Student: The target is a DNA-binding protein, with this sequence: MGIVTREKLLQALDNIYGKKGMSRPDVEDLSDFVLSFFGYDDYVLDNVLSPAERDVFYNLEEYGILETYREEISILHGKVWRVNQWRYRKDKIDELASASADRKNETNIYDEIFKEM

The starting nanobody is: QVQLQESGGGLVQPGGSLRLSCAASGTGSRLFYMGWYRQAPGKERELVASIAGQVIINYAESVEGRFTISRDNVKNTLYLQMNSLKPEDTAMYYCRDERSGSWGQGTQVTVSS

Predicted starting complex, target first:
């Protein structure tokens, strides 16, 4: 299971938000924003997000970058405590990053052909 | 460090309109992720609208359909167009750079007949 790198996250976000009109510098800032919470970890506790930050996370969940996860922790006398987390959807991120790379390769081929003309 | 300055507040009658501006300056200021907040006397500051990358936009339910947040990258300025203003919109309005946590000094909006 690999770590979500800045480059992989960036490619995945560009596939989604670039198509919606987000400029490349803004996609880079979005990637850095998400990484500022996750760092090298795979999860972020929901309670560290401000309402504004949570709205961005909901948008990322809508497009498959993040998912919510509720962890149940057993405590004394059989009681359960539930903790809400945000996690990367690594399989989707990998898929989106690969699709973005494939499109770039196709574009480069066409550009090279036109230059030879 | 981002420096923010709001303008455009004032006194307006109910049903009127105002456009707030937030000019940003400073190193690394790109207005990627910005918000408008407001604070009425005796109340906590509340999020009114937010924008990330011009694509991710959210509004408080109380202002949805009446307020529009937007960004001009050339002028490095954030806007809040406020239409159909109500007395309950009376507050000090602040812009915030959600990345740095920096606040502007605020601009007063007063809706009164």
């Amino acid at each position: 299971m690999g770590i979500v790198t800045r480059e992989k996250l960036l490619q995945a976000l560009d596939n989604i938000y670039g198509k919606k009109g987000m400029s490349r510098p803004d996609v880079e800032d979005l990637s850095d924003f998400v990484l500022s919470f996750f760092g090298y970890d795979d999860y972020v506790l929901d309670n560290v997000l401000s309402p504004a930050e949570r709205d961005v996370f909901y948008n990322l969940e809508e497009y498959g970058i993040l998912e919510t996860y509720r962890e149940e922790i057993s405590i004394l006398h059989g009681k359960v405590w539930r903790v809400n987390q945000w996690r990367y959807r690594k399989d989707k991120i990998d898929e989106l990053a690969s699709a973005s790379a494939d499109r770039k390769n196709e574009t480069n081929i066409y550009d090279e052909i036109f230059k030879e003309m | 460090q981002v420096q923010l300055q709001e303008s455009g507040g004032g006194l307006v009658q109910p049903g009127g309109s105002l456009r707030l501006s937030c000019a940003a300056s400073g190193t690394g200021s790109r207005l990627f992720y910005m918000g408008w907040y407001r604070q009425a006397p005796g109340k906590e500051r509340e999020l009114v609208a937010s924008i990330a990358g011009q694509v991710i936009i959210n509004y408080a339910e109380s202002v949805e359909g009446r307020f529009t947040i937007s960004r001009d990258n050339v002028k490095n300025t954030l806007y809040l167009q406020m239409n159909s203003l109500k007395p309950e919109d009376t507050a000090m309005y602040y812009c915030r750079d959600e990345r740095s946590g920096s606040w502007g000094q605020g601009t007063q909006v007063t809706v009164s007949s």

Tutor: All structures and binding outcomes here are computed predictions, not laboratory measurements.

Student: Numbering each chain sequentially, the first candidate carries G101K in the binder's CDR3. How does it fare?

Tutor: Predicted binding is essentially unchanged. Glycine has no steady contact, while lysine forms a salt bridge with target E53, perhaps too exposed to water to add much. The starting design remains the template, the best design so far, on which each candidate is built.

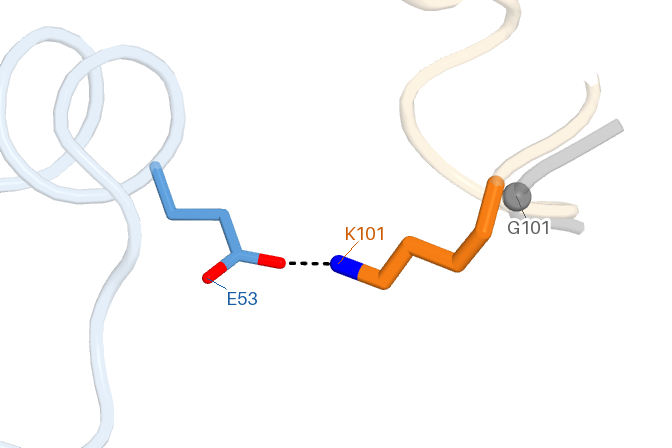
G101K beside target E53, with the old residue in gray, the new one in orange and the target's residues in blue. These views use one predicted model apiece and draw its polar contacts as dashes; a bond that most other predictions lack is treated as absent in the text.

Student: What about F32L in CDR1?

Tutor: Predicted binding is far weaker. The phenylalanine lies against target D26, D29 and L30, on a helix. With leucine, the nanobody cannot be placed reliably, so its contacts are unknown, but hydrophobic character alone seems insufficient here.

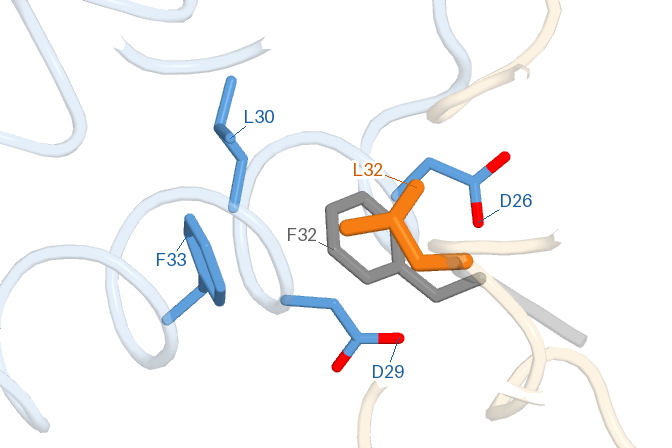
F32L with target D26, D29, L30 and F33.

Student: And the binder replacement A52G, in CDR2?

Tutor: It is far inferior by the score. Alanine grazes target M22 and V56, and glycine grazes only M22, although binder E98 gains contact with target A52. Removing the methyl group may leave a gap or loosen the loop.

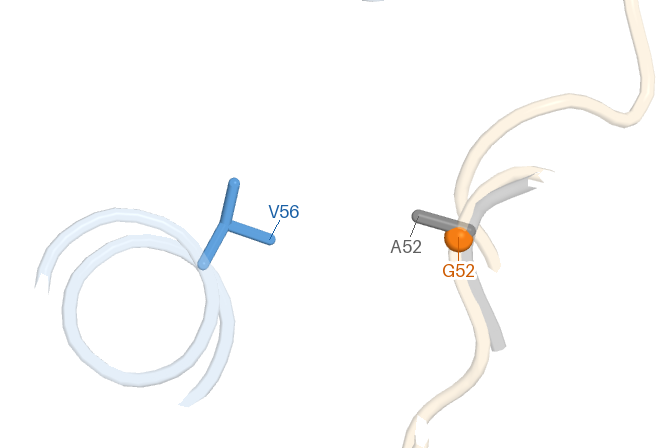
Binder A52G with target V56.

Student: What does F32H do?

Tutor: It makes predicted binding much weaker. Histidine keeps target D26 and D29 but loses L30, which probably suits a less polar ring. Binder Y33 picks up L30 while losing its hydrogen bonds to the backbone of target A52 and E53. New contacts from binder S50 to target A52 and D55 apparently do not compensate.

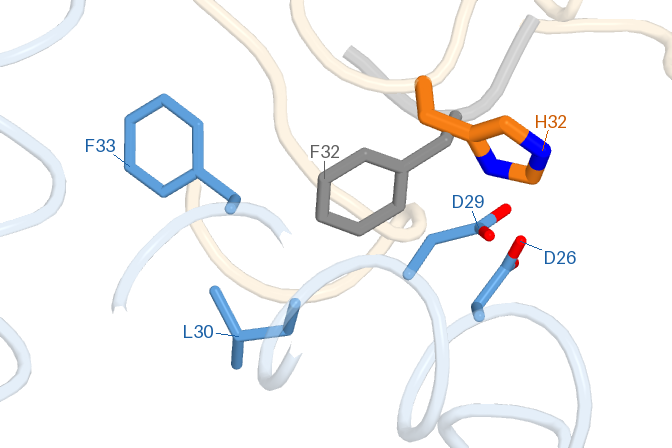
F32H with target D26, D29, L30 and F33.

Student: How do F32S and the CDR2 replacement V55I fare together?

Tutor: Predicted binding is weaker. Serine hydrogen-bonds to target D29 but gives up the ring's contacts with D26 and L30. Isoleucine adds target G21 to valine's K20 and M22, while binder I56 loses M22. The missing ring is a plausible cause, though neither replacement is isolated.

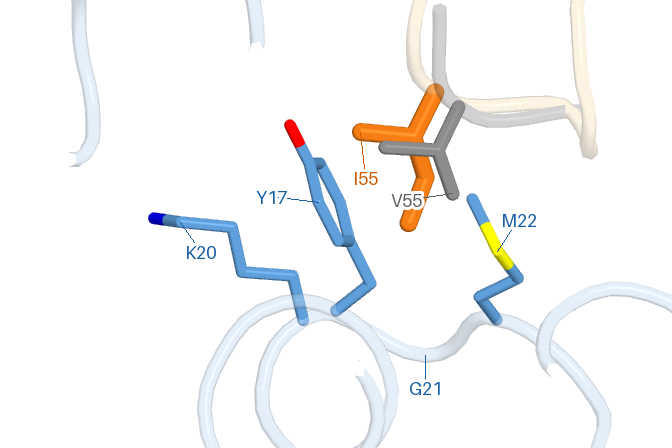
V55I with target Y17, K20, G21 and M22.

Student: What happens with Q54G in CDR2?

Tutor: Predicted binding is stronger, and this candidate becomes the template. Neither residue touches the target steadily, so the contacts do not explain the gain. Glycine may let the loop turn with less strain.

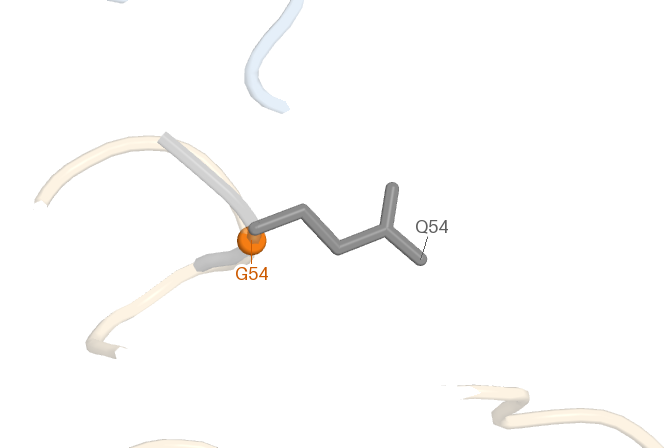
Q54G, with no target residue near enough to be drawn.

Student: What about A52L together with G101K?

Tutor: The pair is superior by the score, and both enter the template. Where alanine only brushes the target, leucine rests against its hydrophobic L30, F33 and V56. Lysine just reaches target E53, while binder Y33 loses side-chain packing against E53 and binder I56 loses target L30. Since G101K alone makes little difference to the starting design, leucine filling a hydrophobic space is the likelier cause.

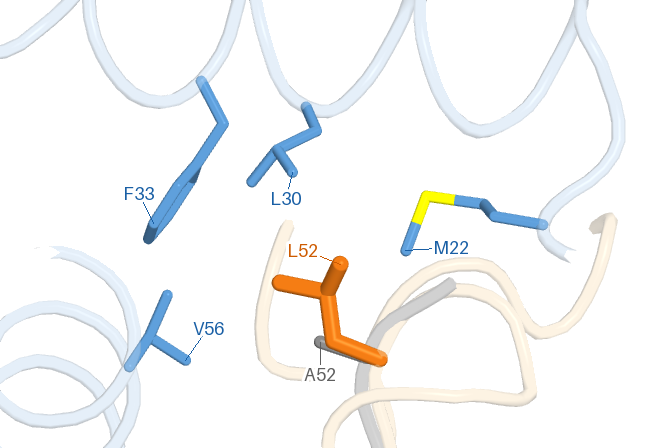
Binder A52L with target M22, L30, F33 and V56.

Student: And Y33F in the binder's CDR1?

Tutor: Predicted binding is stronger, so the template takes this replacement too. Tyrosine touches target F33, A52 and V56 and hydrogen-bonds to the backbone of A52 and E53. Phenylalanine gives up those bonds but keeps the packing and extends it to E53, while binder E98 meets target A52. Perhaps the bonds do not repay the cost of burying a hydroxyl group.

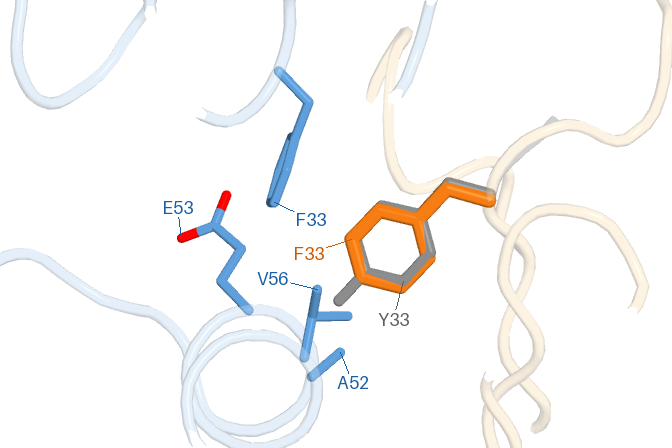
Binder Y33F with target F33, A52, E53 and V56.

Student: How does N58D in CDR2 compare?

Tutor: It is about level by the score, so the template stays. Both residues lie against target D55. Aspartate brings like charges together without an evident penalty, possibly because water screens them.

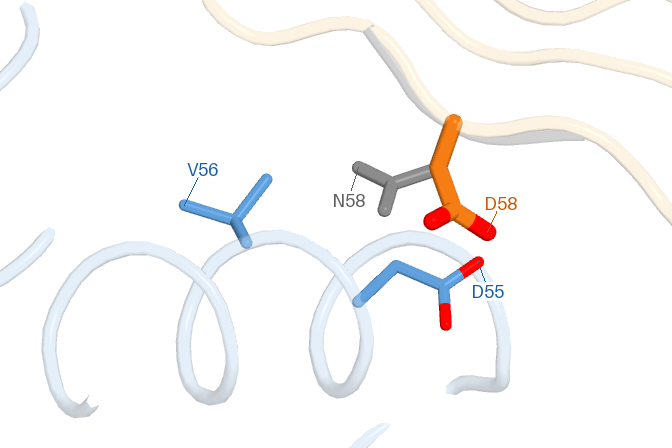
N58D with target D55 and V56.

Student: Suppose N58D comes with R99A in CDR3?

Tutor: Predicted binding hardly moves, and neither replacement is kept. The aspartate again sits by target D55, while alanine loses the arginine's salt bridge to target D29 and makes no steady contact. That bridge appears dispensable.

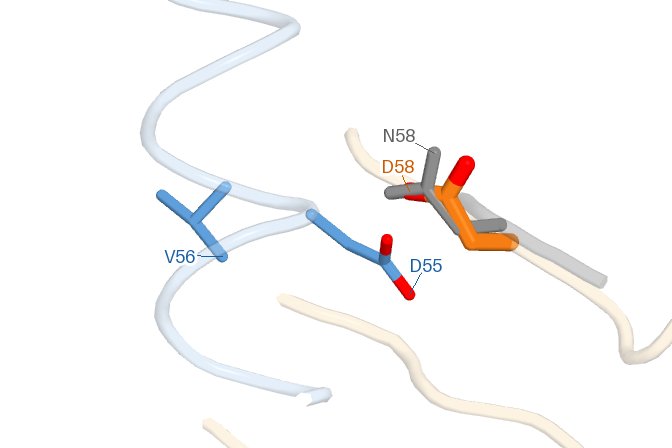
N58D from the paired candidate, with target D55 and V56.

Student: What does F33P do in the binder?

Tutor: This candidate is far inferior by the score. Of the ring's target partners F33, A52, E53 and V56, proline keeps only F33. Binder V55 loses target K20, binder I56 loses target V56, and binder E98 hydrogen-bonds to target S50 but nears the like-charged E53. Proline probably covers too little surface and may distort the backbone.

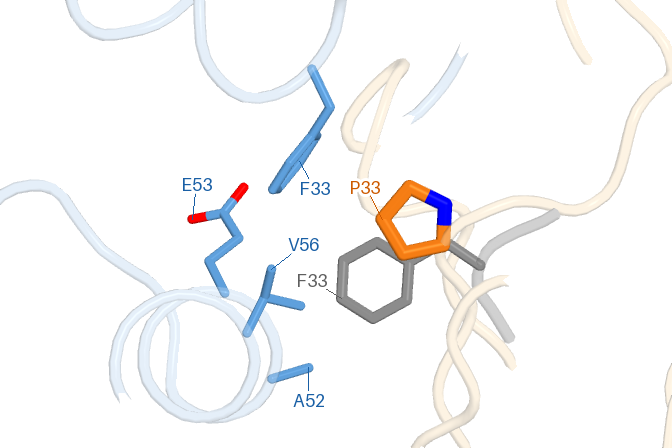
Binder F33P with target F33, A52, E53 and V56.

Student: And G53N in CDR2?

Tutor: Predicted binding is much weaker. Glycine skims target M22 and D26, whereas asparagine presses on both and hydrogen-bonds to the D26 backbone. However, binder F32, V55 and I56 lose target D26, K20 and M22, respectively. The added side chain seems to make its contacts at its neighbors' expense.

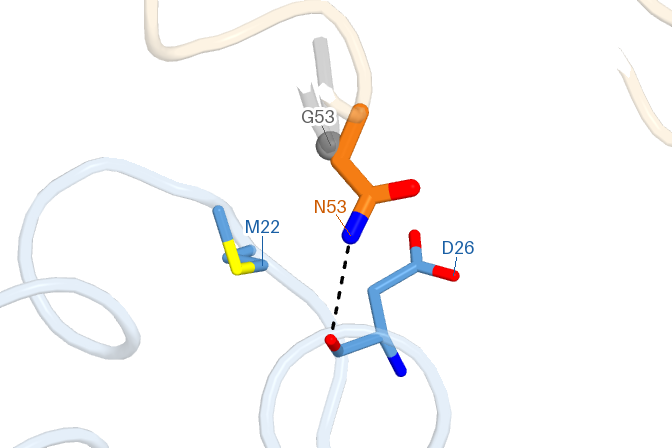
G53N with target M22 and D26.

Student: How about the binder pair F32Y and F33E?

Tutor: Together they give far weaker predicted binding. The template's phenylalanines cover target helical surfaces around L30 and V56, but this candidate has no dependable bound arrangement to compare. Glutamate plausibly suits a hydrophobic patch bordered by acids poorly, though its effect cannot be separated from the tyrosine's.

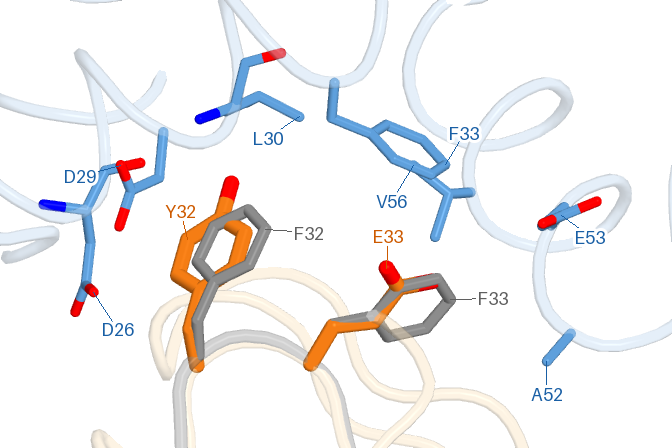
Binder F32Y and F33E laid onto the template's pose, with target D26, D29, L30, F33, A52, E53 and V56.

Student: What follows from L52H?

Tutor: By the score, it is greatly inferior. Leucine contacts target L30 and V56, while histidine meets target A52 instead and the nanobody shifts. Binder R30 and F32 lose their contacts with target D26, although binder N73 gains a hydrogen bond to it. The polar ring probably fits leucine's hydrophobic site badly.

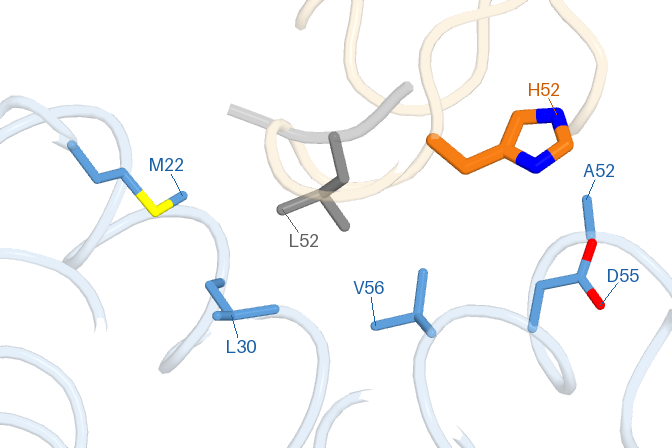
L52H with target M22, L30, A52, D55 and V56.

Student: What about F32A?

Tutor: Predicted binding is weaker. In this template the ring spans target D26, D29, L30 and F33, and alanine retains only D29. Lost coverage is a likely cause, but size cannot be everything, since leucine and histidine cost more on the starting template.

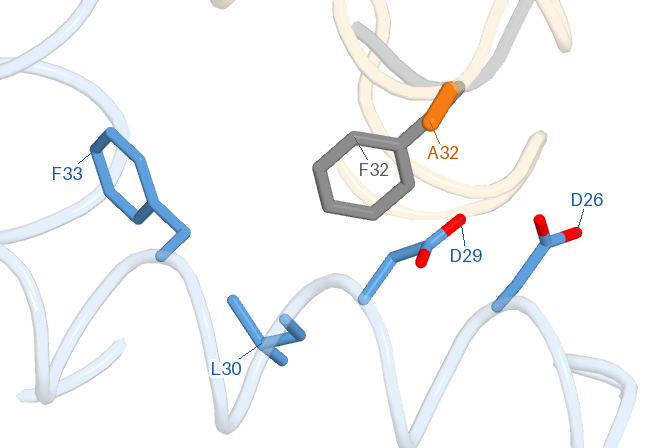
F32A with target D26, D29, L30 and F33.

Student: And F33I in the binder?

Tutor: It leaves predicted binding far weaker. Isoleucine keeps target F33 and V56 but misses A52 and E53, and binder I56 loses target M22 and V56. A branched side chain apparently cannot match the flat ring's reach.

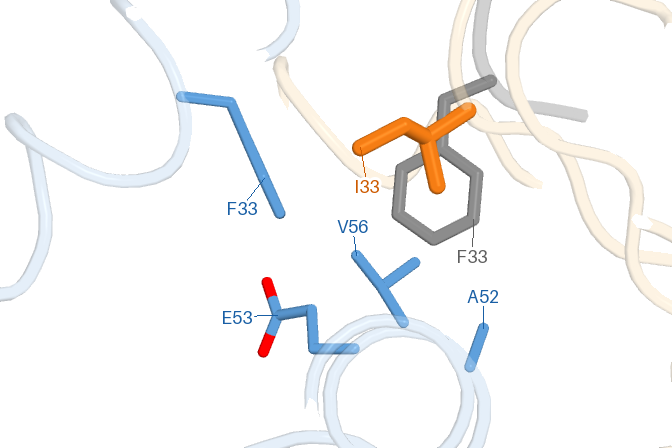
Binder F33I with target F33, A52, E53 and V56.

Student: How does the candidate with L52S and V55A fare?

Tutor: It is far inferior by the score. Leucine's packing on target L30 and V56 fades to glancing contact with serine. Alanine only grazes target M22, where valine rests on both K20 and M22. Both replacements remove hydrophobic surface, and either could account for the decline.

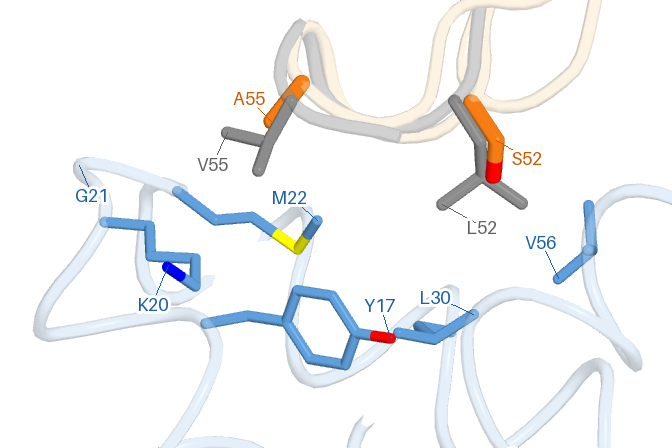
L52S and V55A with target Y17, K20, G21, M22, L30 and V56.

Student: Which design is best overall?

Tutor: The template carrying Y33F, A52L, Q54G and G101K. Its predicted binding is far stronger than the starting design's, and its interface is modelled with confidence. Its sequence is: QVQLQESGGGLVQPGGSLRLSCAASGTGSRLFFMGWYRQAPGKERELVASILGGVIINYAESVEGRFTISRDNVKNTLYLQMNSLKPEDTAMYYCRDERSKSWGQGTQVTVSS

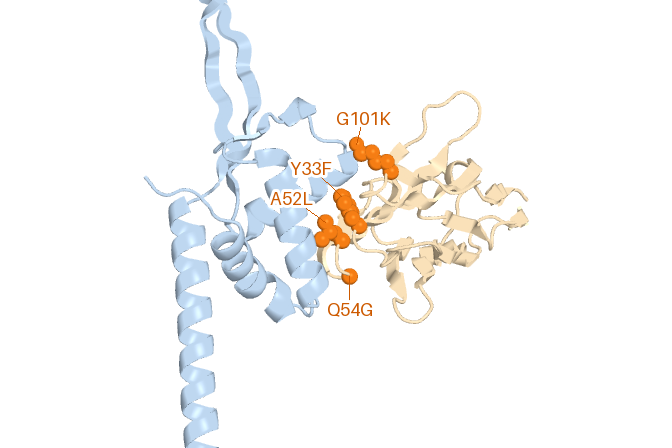
The final complex, with the target in pale blue, the binder in pale orange and side chains that differ from the start as orange spheres.

Student: What does this target want from a binder?

Tutor: The predictions favor close hydrophobic coverage of target L30, F33, A52 and V56, supplied by phenylalanines at binder positions 32 and 33 and leucine at 52. Alongside, binder V55 and I56 cover the region around target M22, and glycine is favored at binder positions 53 and 54, probably for room and loop shape.

Binder R30 and R71 form salt bridges with target D26, and R30 also with D29, though no candidate tests their worth. The charge changes tried at binder positions 58, 99 and 101 appear to matter little. The predictions argue against losing either aromatic ring, making binder position 52 small or polar, or adding bulk at 53, even when the replacement brings a new hydrogen bond.